# Side-chain swaps in a minibinder against a Sphingobacterium WG repeat-containing protein

The binder covers a surface of short strands and adjoining loops on a WG repeat-containing protein from Sphingobacterium, where exposed hydrophobic side chains lie among charged ones. All structures and outcomes here are computed, so each ranking reflects a prediction and not a measured affinity.

Target sequence: MNTIIKTILSISFMLLTSYSIAQELSVVEANEKYAFENAQGKIVIQAEYDRAEDFSDDLALVMKNNKFGFIDKKGIVKIPLKYDNAESFYEGLAKVNQGAEFSELIGRLGGTWGLINKEGKVIIPIEYRGIDFIADGEILATKDKNGYIFNRKGKLIRINDFAKFAESDEFMD

Starting binder, 75 residues in three helices: SKKEELIKLFHRYADDMLAQNLLDAKEIEKLKAKMAELVKGGATEEELKKYIRYVAKLSRKLEKKKREREGRYGR

Backbone model:
């Protein structure tokens, strides 16, 4: 009995450690497409994306046909490739954009920004010209020269930190 | 004309950089003043493109620095 149990536990431990190793993925480029390889250099997510970033919070930002979305470490699309611009996840939130246009001269330009969680739920509506993570876990969202400060759950806390920046424009005249 | 299209593209880009809080209003006005100087001085289409590429490289550098700064604030 002890020998069989020790053998089963040893096999389970090896399987668990192998699974953990396979979860460490890095982006690699091949033929102007992006793939993901494990720590041993084996391709585990095939090269099919036009742009890709490393995994952050277990999701990777990918782009295909000028649309951004997110995949998991198994290569499954968790957040559809439907955004016109986006940034990688940072502490469970990602900046996403609708309406940005691509220009060969300068890249992606314009549109409005918001925040989503890892399930793709909109936490801050995609209505802002800019989104910044600021001190104390707060988020600054800017539009129409107003600053809106949200907490990480998308609750509005206060307004006008961006207005102080806009008021400093008087020093420029 | 192509020059007019480039000037419009620059102003949209400059306004976007301001909205993204990459530069303050004073710095944006300096970029706009340089574009106006180039246009008044008779800059060619290629000279305008060169300046726009410089501004785009500056923007990408500032975006990287902003993400690094945000990493110090995130909790």
């Amino acid at each position: 009995m002890n020998t069989i149990i020790k053998t089963i536990l040893s096999i389970s431990f090896m399987l668990l450690t192998s699974y953990s190793i396979a979860q460490e993925l890095s982006v690699v480029e091949a033929n102007e497409k992006y793939a993901f390889e494990n720590a041993q250099g084996k391709i585990v997510i095939q090269a099919e994306y036009d742009r890709a970033e490393d995994f952050s919070d277990d999701l990777a930002l990918v782009m295909k046909n000028n649309k951004f979305g997110f995949i998991d470490k198994k290569g499954i699309v968790k957040i559809p490739l439907k955004y016109d611009n986006a940034e990688s996840f940072y502490e469970g939130l990602a900046k996403v954009n609708q309406g940005a246009e691509f220009s060969e001269l300068i890249g992606r330009l314009g549109g409005t920004w918001g925040l989503i969680n890892k399930e793709g739920k909109v936490i801050i509506p995609i209505e802002y010209r800019g989104i910044d993570f600021i001190a104390d876990g707060e988020i600054l969202a800017t539009k129409d020269k107003n600053g809106y400060i949200f907490n990480r759950k998308g609750k509005l806390i206060r307004i006008n930190d961006f207005a102080k920046f806009a008021e400093s424009d008087e020093f420029m005249d | 004309s192509k020059k007019e299209e480039l000037i419009k593209l620059f102003h949209r880009y400059a306004d976007d950089m301001l909205a993204q809080n990459l530069l303050d209003a004073k710095e944006i006005e300096k970029l706009k003043a340089k574009m106006a100087e180039l246009v008044k001085g008779g800059a060619t289409e290629e000279e305008l493109k060169k300046y726009i590429r410089y501004v785009a490289k500056l923007s990408r550098k500032l975006e990287k620095k902003k993400r690094e700064r945000e990493g110090r604030y995130g909790r």

In the starting model, binder helices 1 and 3 meet the target's L105, I106 and L109. Binder D16 pairs with target R129, and the end of helix 3 reaches target K95, D132 and F133. Each step is made from the parent, the best design so far, and compared with it.

## 1. Positions 25, 56 and 66

The swaps are A to S at position 25, A to D at position 56 and K to L at position 66, and the variant ranks worse. It cannot be placed reliably on the target, so only the parent's contacts offer clues.

Binder A25, in helix 2, has no stable partner. In helix 3, A56 rests against target I106 and K66 forms a salt bridge with target D132. Putting a carboxylate against isoleucine or removing that charge pair could each be costly. The parent stays.

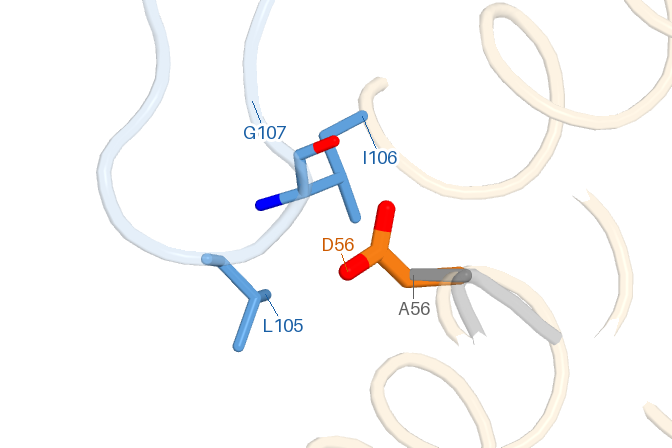
A to D at position 56, overlaid on the parent's pose near target L105 and I106, with the old side chain gray, the new one orange and target residues blue. These views use one predicted model apiece and draw its polar contacts as dashes; the text goes by what most predictions agree on, which may be fewer bonds.

## 2. Positions 27 and 74

With E to A at position 27 and G to R at position 74, computed binding goes up. In the binder's tail, G74 only grazes target E91, whereas R74 forms a salt bridge with it and lies against target Y90. In helix 2, E27 has no lasting contact, while A27 brushes target S168 and F171. Binder N21 also gains packing against target F165.

The new charge pair is a plausible cause, though removing a glutamate near an acidic stretch of the target may help too. Both swaps carry forward.

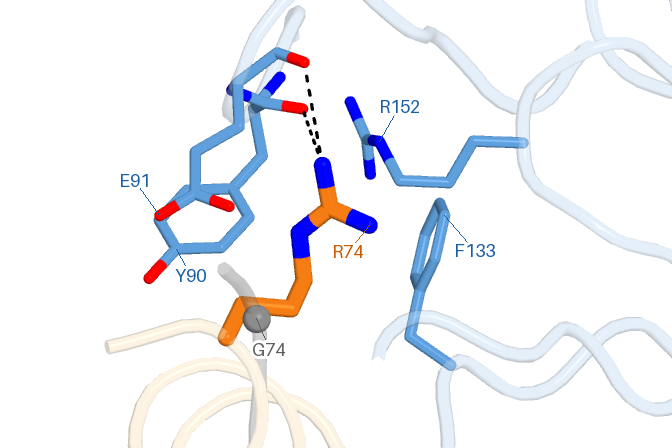
G to R at position 74, with target Y90, E91, F133 and R152.

## 3. Positions 9, 23 and 61

This step combines L to V at position 9, L to R at position 23 and K to S at position 61, and it ranks worse. No dependable pose emerges. In the parent, L9 of helix 1 contacts target L105 and I106, loop residue L23 touches target S168, and K61 of helix 3 has no regular partner.

Valine is shorter than leucine and less suited to a helix, so it may weaken the hydrophobic packing, but the other swaps could matter as much. None is kept.

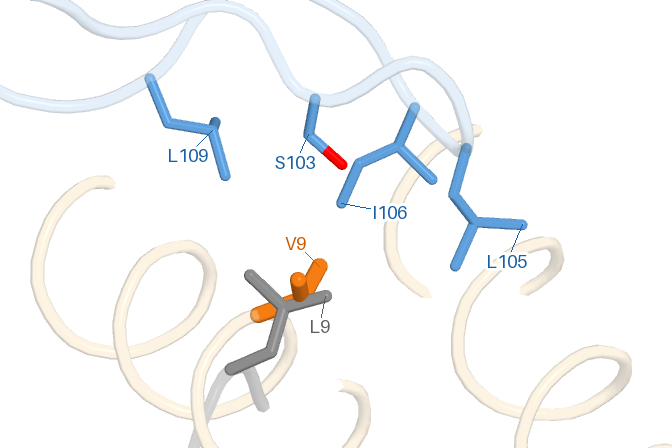
L to V at position 9, beside target L105, I106 and L109.

## 4. Position 19

A to N at position 19, made alone, sends computed binding down. Near the end of helix 1, either residue lies against target R129 and makes a backbone hydrogen bond to target T142.

Elsewhere, binder N21 picks up target F162 and binder K30 picks up target M172, but binder D16 loses its salt bridge with target R129. That loss may outweigh the added packing. The parent keeps its alanine.

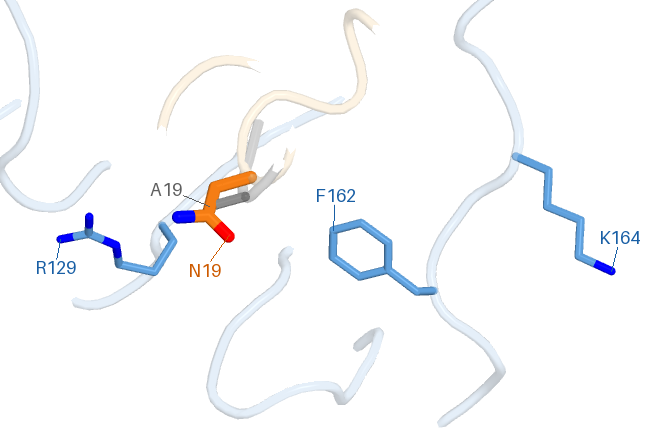
A to N at position 19, with target R129, F162 and K164.

## 5. Position 13

After Y to H at position 13, the design ranks far better. The tyrosine in helix 1 spans target I106 and L109, while histidine touches only I106. Binder R12 also loses its packing against target L109.

The contacts do not explain so large a gain. A smaller ring may let the helix settle more comfortably against the target, but that is conjecture. H13 joins the parent.

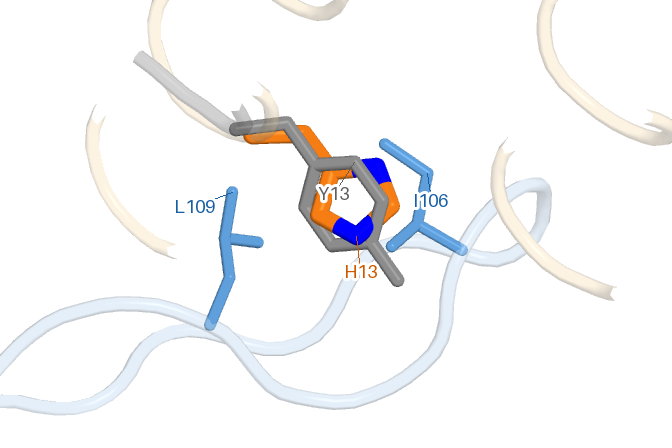
Y to H at position 13, next to target I106 and L109.

## 6. Positions 19, 24 and 58

Together, A to N at position 19, D to T at position 24 and L to V at position 58 raise computed binding. Binder N19 rests on target R129, as alanine does. In the following loop, D24 has no stable contact, but T24 packs against target D169 and hydrogen-bonds to it. V58 in helix 3 meets target F171, which L58 does not.

Binder D15 also gains a salt bridge with target R129, binder L18 reaches target F162, and binder Y54 hydrogen-bonds to the backbone of target M172. Binder D16 gives up its packing against target L109.

A hydroxyl plausibly suits target D169 better than another carboxylate. Since N19 alone ranks worse on an earlier parent, T24 or V58 is the likelier source of the gain, though neither is isolated. All three carry forward.

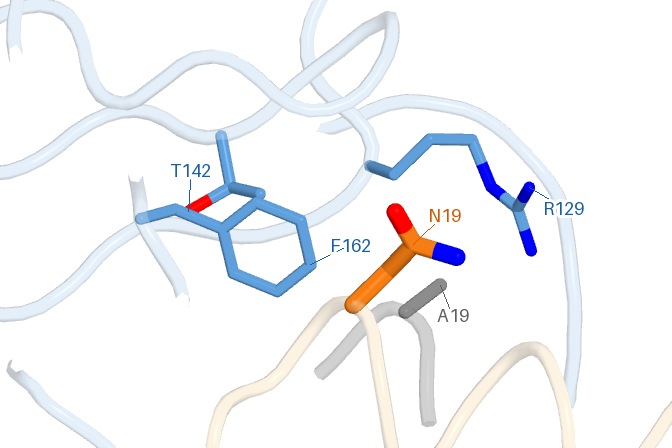
A to N at position 19, with target R129, T142 and F162.

## 7. Position 16

The swap is D to S at position 16, and computed binding drops sharply. From helix 1, D16 forms a salt bridge with target R129 and a hydrogen bond to the backbone of target G110. Serine only skims target L109 and G110.

The links from binder D15 to target R129 and from binder N21 to target T142 also disappear, and target L109 trades binder L9 for H13. Aspartate's charge and reach appear to hold this region in register. D16 stays.

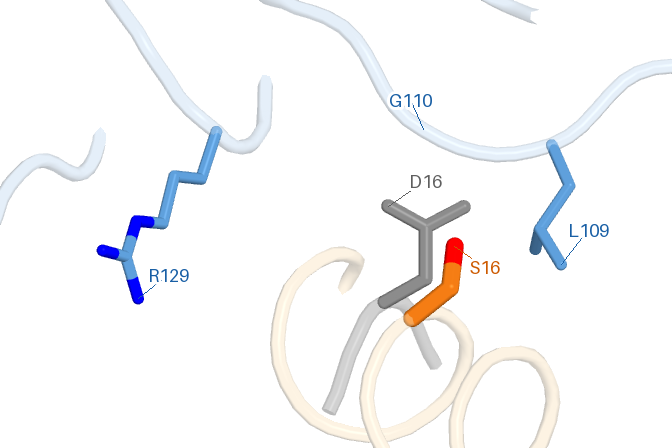
D to S at position 16, among target L109, G110 and R129.

## 8. Positions 27, 52 and 58

A variant with A to L at position 27, I to E at position 52 and V to I at position 58 ranks far worse. Its placement is too uncertain to read contacts from. In the parent, A27 sits against target D169, I52 against target L105 and I106, and V58 against target F171.

Burying glutamate on a hydrophobic patch is a likely penalty, and the larger side chains at 27 and 58 could add crowding. The swaps are dropped.

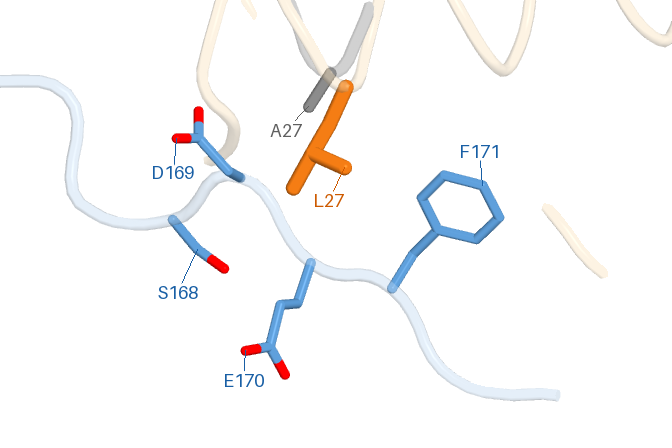
A to L at position 27, overlaid on the parent's pose near target S168, D169, E170 and F171.

## 9. Positions 16 and 20

Pairing D to R at position 16 with Q to L at position 20 lowers computed binding greatly, and the model finds no convincing pose. The parent's D16 pairs with target R129, while its Q20 lightly touches target W113, R129, G130 and D132.

Arginine would turn that attraction into repulsion, consistent with the need for aspartate suggested by step 7. Losing the polar amide at position 20 may contribute. The parent is unchanged.

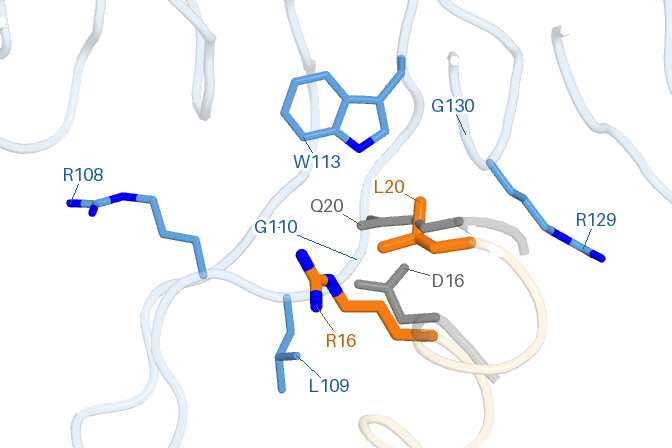
D to R at position 16 and Q to L at position 20, with target G110, W113, R129 and neighbours.

## 10. Positions 18, 66 and 70

Here L to E at position 18, K to R at position 66 and E to K at position 70 give a design that ranks worse. Binder E18 keeps little of leucine's contact with target F162. Binder R66 still touches target D132, but without the salt bridge. Binder K70 stays against target F133, losing glutamate's hydrogen bond to that backbone and its salt bridge with target K95.

Binder N21 and L22 gain backbone hydrogen bonds with target E167 and S168, while N21 releases target D132 and T142, and binder D15 loses its pairing with target R129. The cost cannot be pinned on one swap, and none is retained.

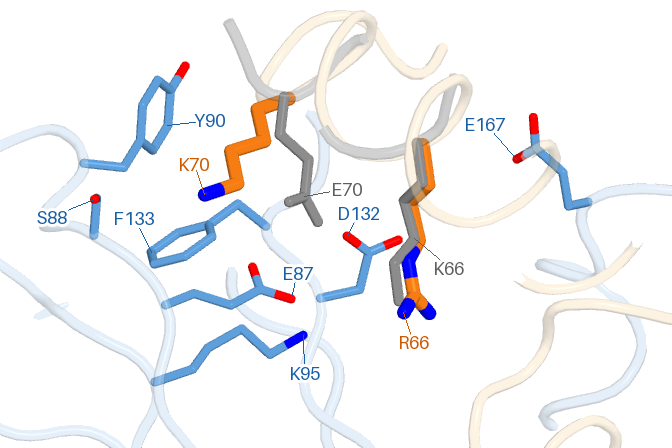
E to K at position 70 and K to R at position 66, near target E87, K95, D132 and F133.

## 11. Positions 9, 54 and 70

L to F at position 9, Y to L at position 54 and E to D at position 70 together rank far worse. The variant has no trustworthy pose.

Phenylalanine may be too bulky where binder L9 fits against target L105, I106 and L109. Binder Y54 lies along target F171, M172 and D173 and hydrogen-bonds to the backbone there, which a leucine side chain cannot do. Aspartate at 70 may fall short of target K95. Any of these could contribute, and the parent stands.

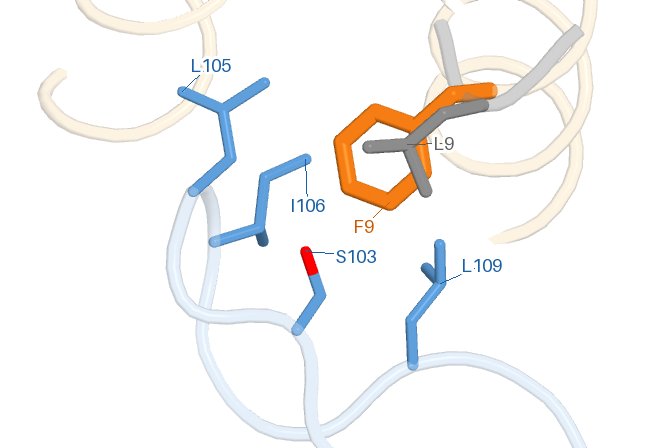
L to F at position 9, beside target L105, I106 and L109.

## 12. Position 70

E to R at position 70 leaves computed binding about level. Arginine gives up the salt bridge with target K95 and the hydrogen bond to target F133, but avoids glutamate's like-charge approach to target E87 and D132. It stays against F133 and adds packing and a backbone hydrogen bond with target Y90, while binder R67 gains a salt bridge with target E53.

Gains and losses seem to cancel on this mixed-charge surface. The parent keeps E70.

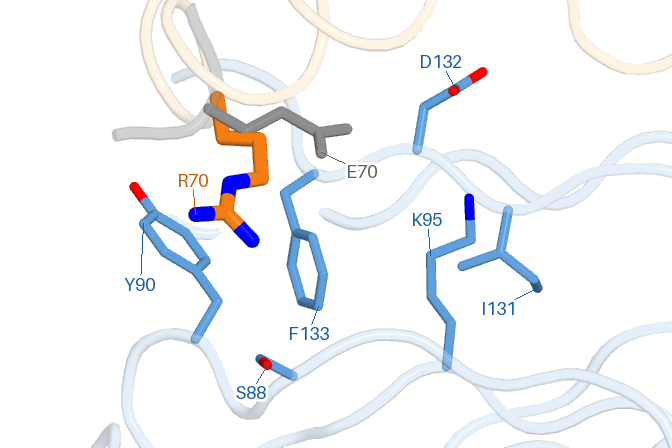
E to R at position 70, with target Y90, K95, D132 and F133.

## 13. Positions 13, 19 and 24

With H to L at position 13, N to A at position 19 and T to D at position 24, computed binding falls steeply. Binder L13 touches target I106 and L109, as the original tyrosine does. Binder A19 still meets target R129, but D24 loses threonine's hold on target D169. Binder L9, D15 and L18 lose their respective links to target L109, R129 and F162.

Removing histidine and restoring an acid near D169 are both plausible causes, in line with steps 5 and 6. The variant is set aside.

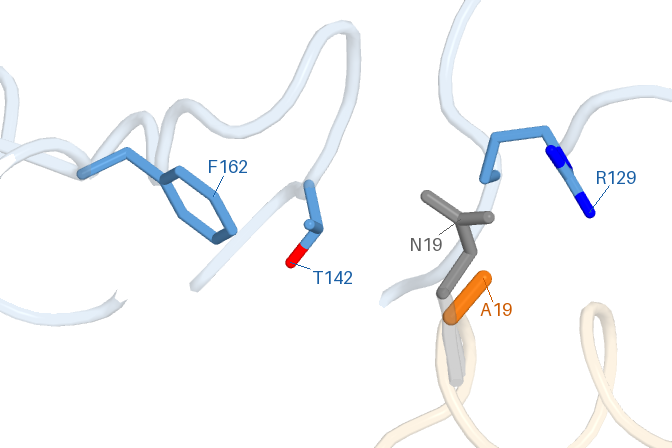
N to A at position 19, with target R129, T142 and F162.

## 14. Position 71

The design with G to S at position 71 ranks about the same. In the binder's tail, a glancing contact with target Y90 becomes a backbone hydrogen bond, while binder Y54 loses its packing and hydrogen bond with target M172. These changes may offset each other, and G71 stays.

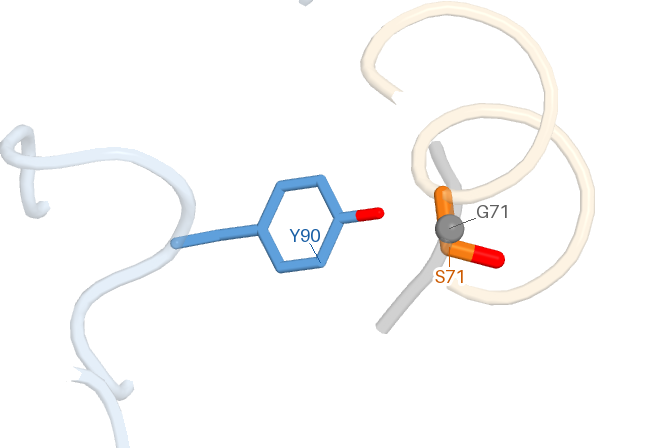
G to S at position 71, beside target Y90.

## 15. Position 75

R to K at position 75 makes no clear difference to computed binding. The binder's terminal arginine has no settled contact, and lysine only brushes target E91. Binder D16 gains packing against target L109 as binder Y54 loses it against target M172. A charge-preserving swap at a loose end probably matters little, and it is not kept.

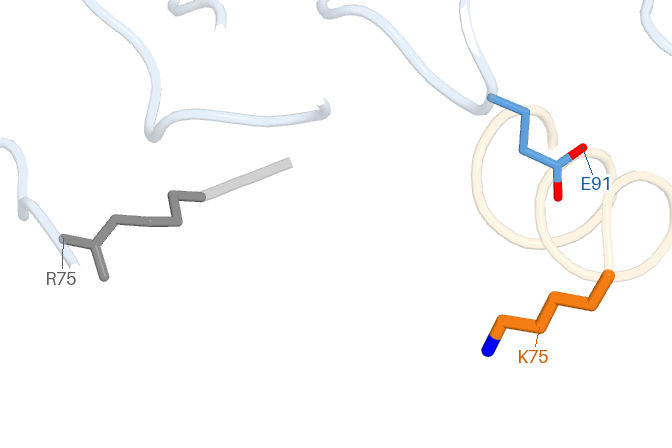
R to K at position 75 near target E91, with the parent overlaid on the variant's pose.

## The resulting design

The best design is the one from step 6, which ranks far better than the start and has a confidently predicted interface. It carries H13, N19, T24, A27, V58 and R74.

Final sequence: SKKEELIKLFHRHADDMLNQNLLTAKAIEKLKAKMAELVKGGATEEELKKYIRYVAKVSRKLEKKKREREGRYRR

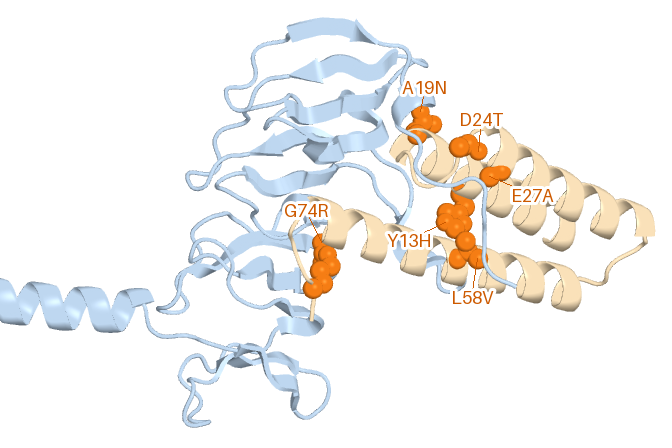
The whole final complex, with the target pale blue, the binder pale orange and side chains that differ from the start as orange spheres.

## What this target wants

The predictions most clearly favor histidine over tyrosine at binder position 13, against target I106, and aspartate at 16, facing target R129 and G110. Single swaps support both.

Other preferences rest on contacts and combined swaps. The models favor aliphatic binder residues L9, I52 and A56 on the patch around target I106, with L18 on target F162 and Y54 and V58 on target F171. They also favor a neutral hydrogen-bonding residue such as threonine at 24, beside target D169, and lysine at 66, beside target D132. Binder positions 70, 71 and 75 tolerate the single swaps tried.

The predictions argue against removing or reversing the charge at 16 and, less firmly, against placing acids on the hydrophobic patches or next to target D169.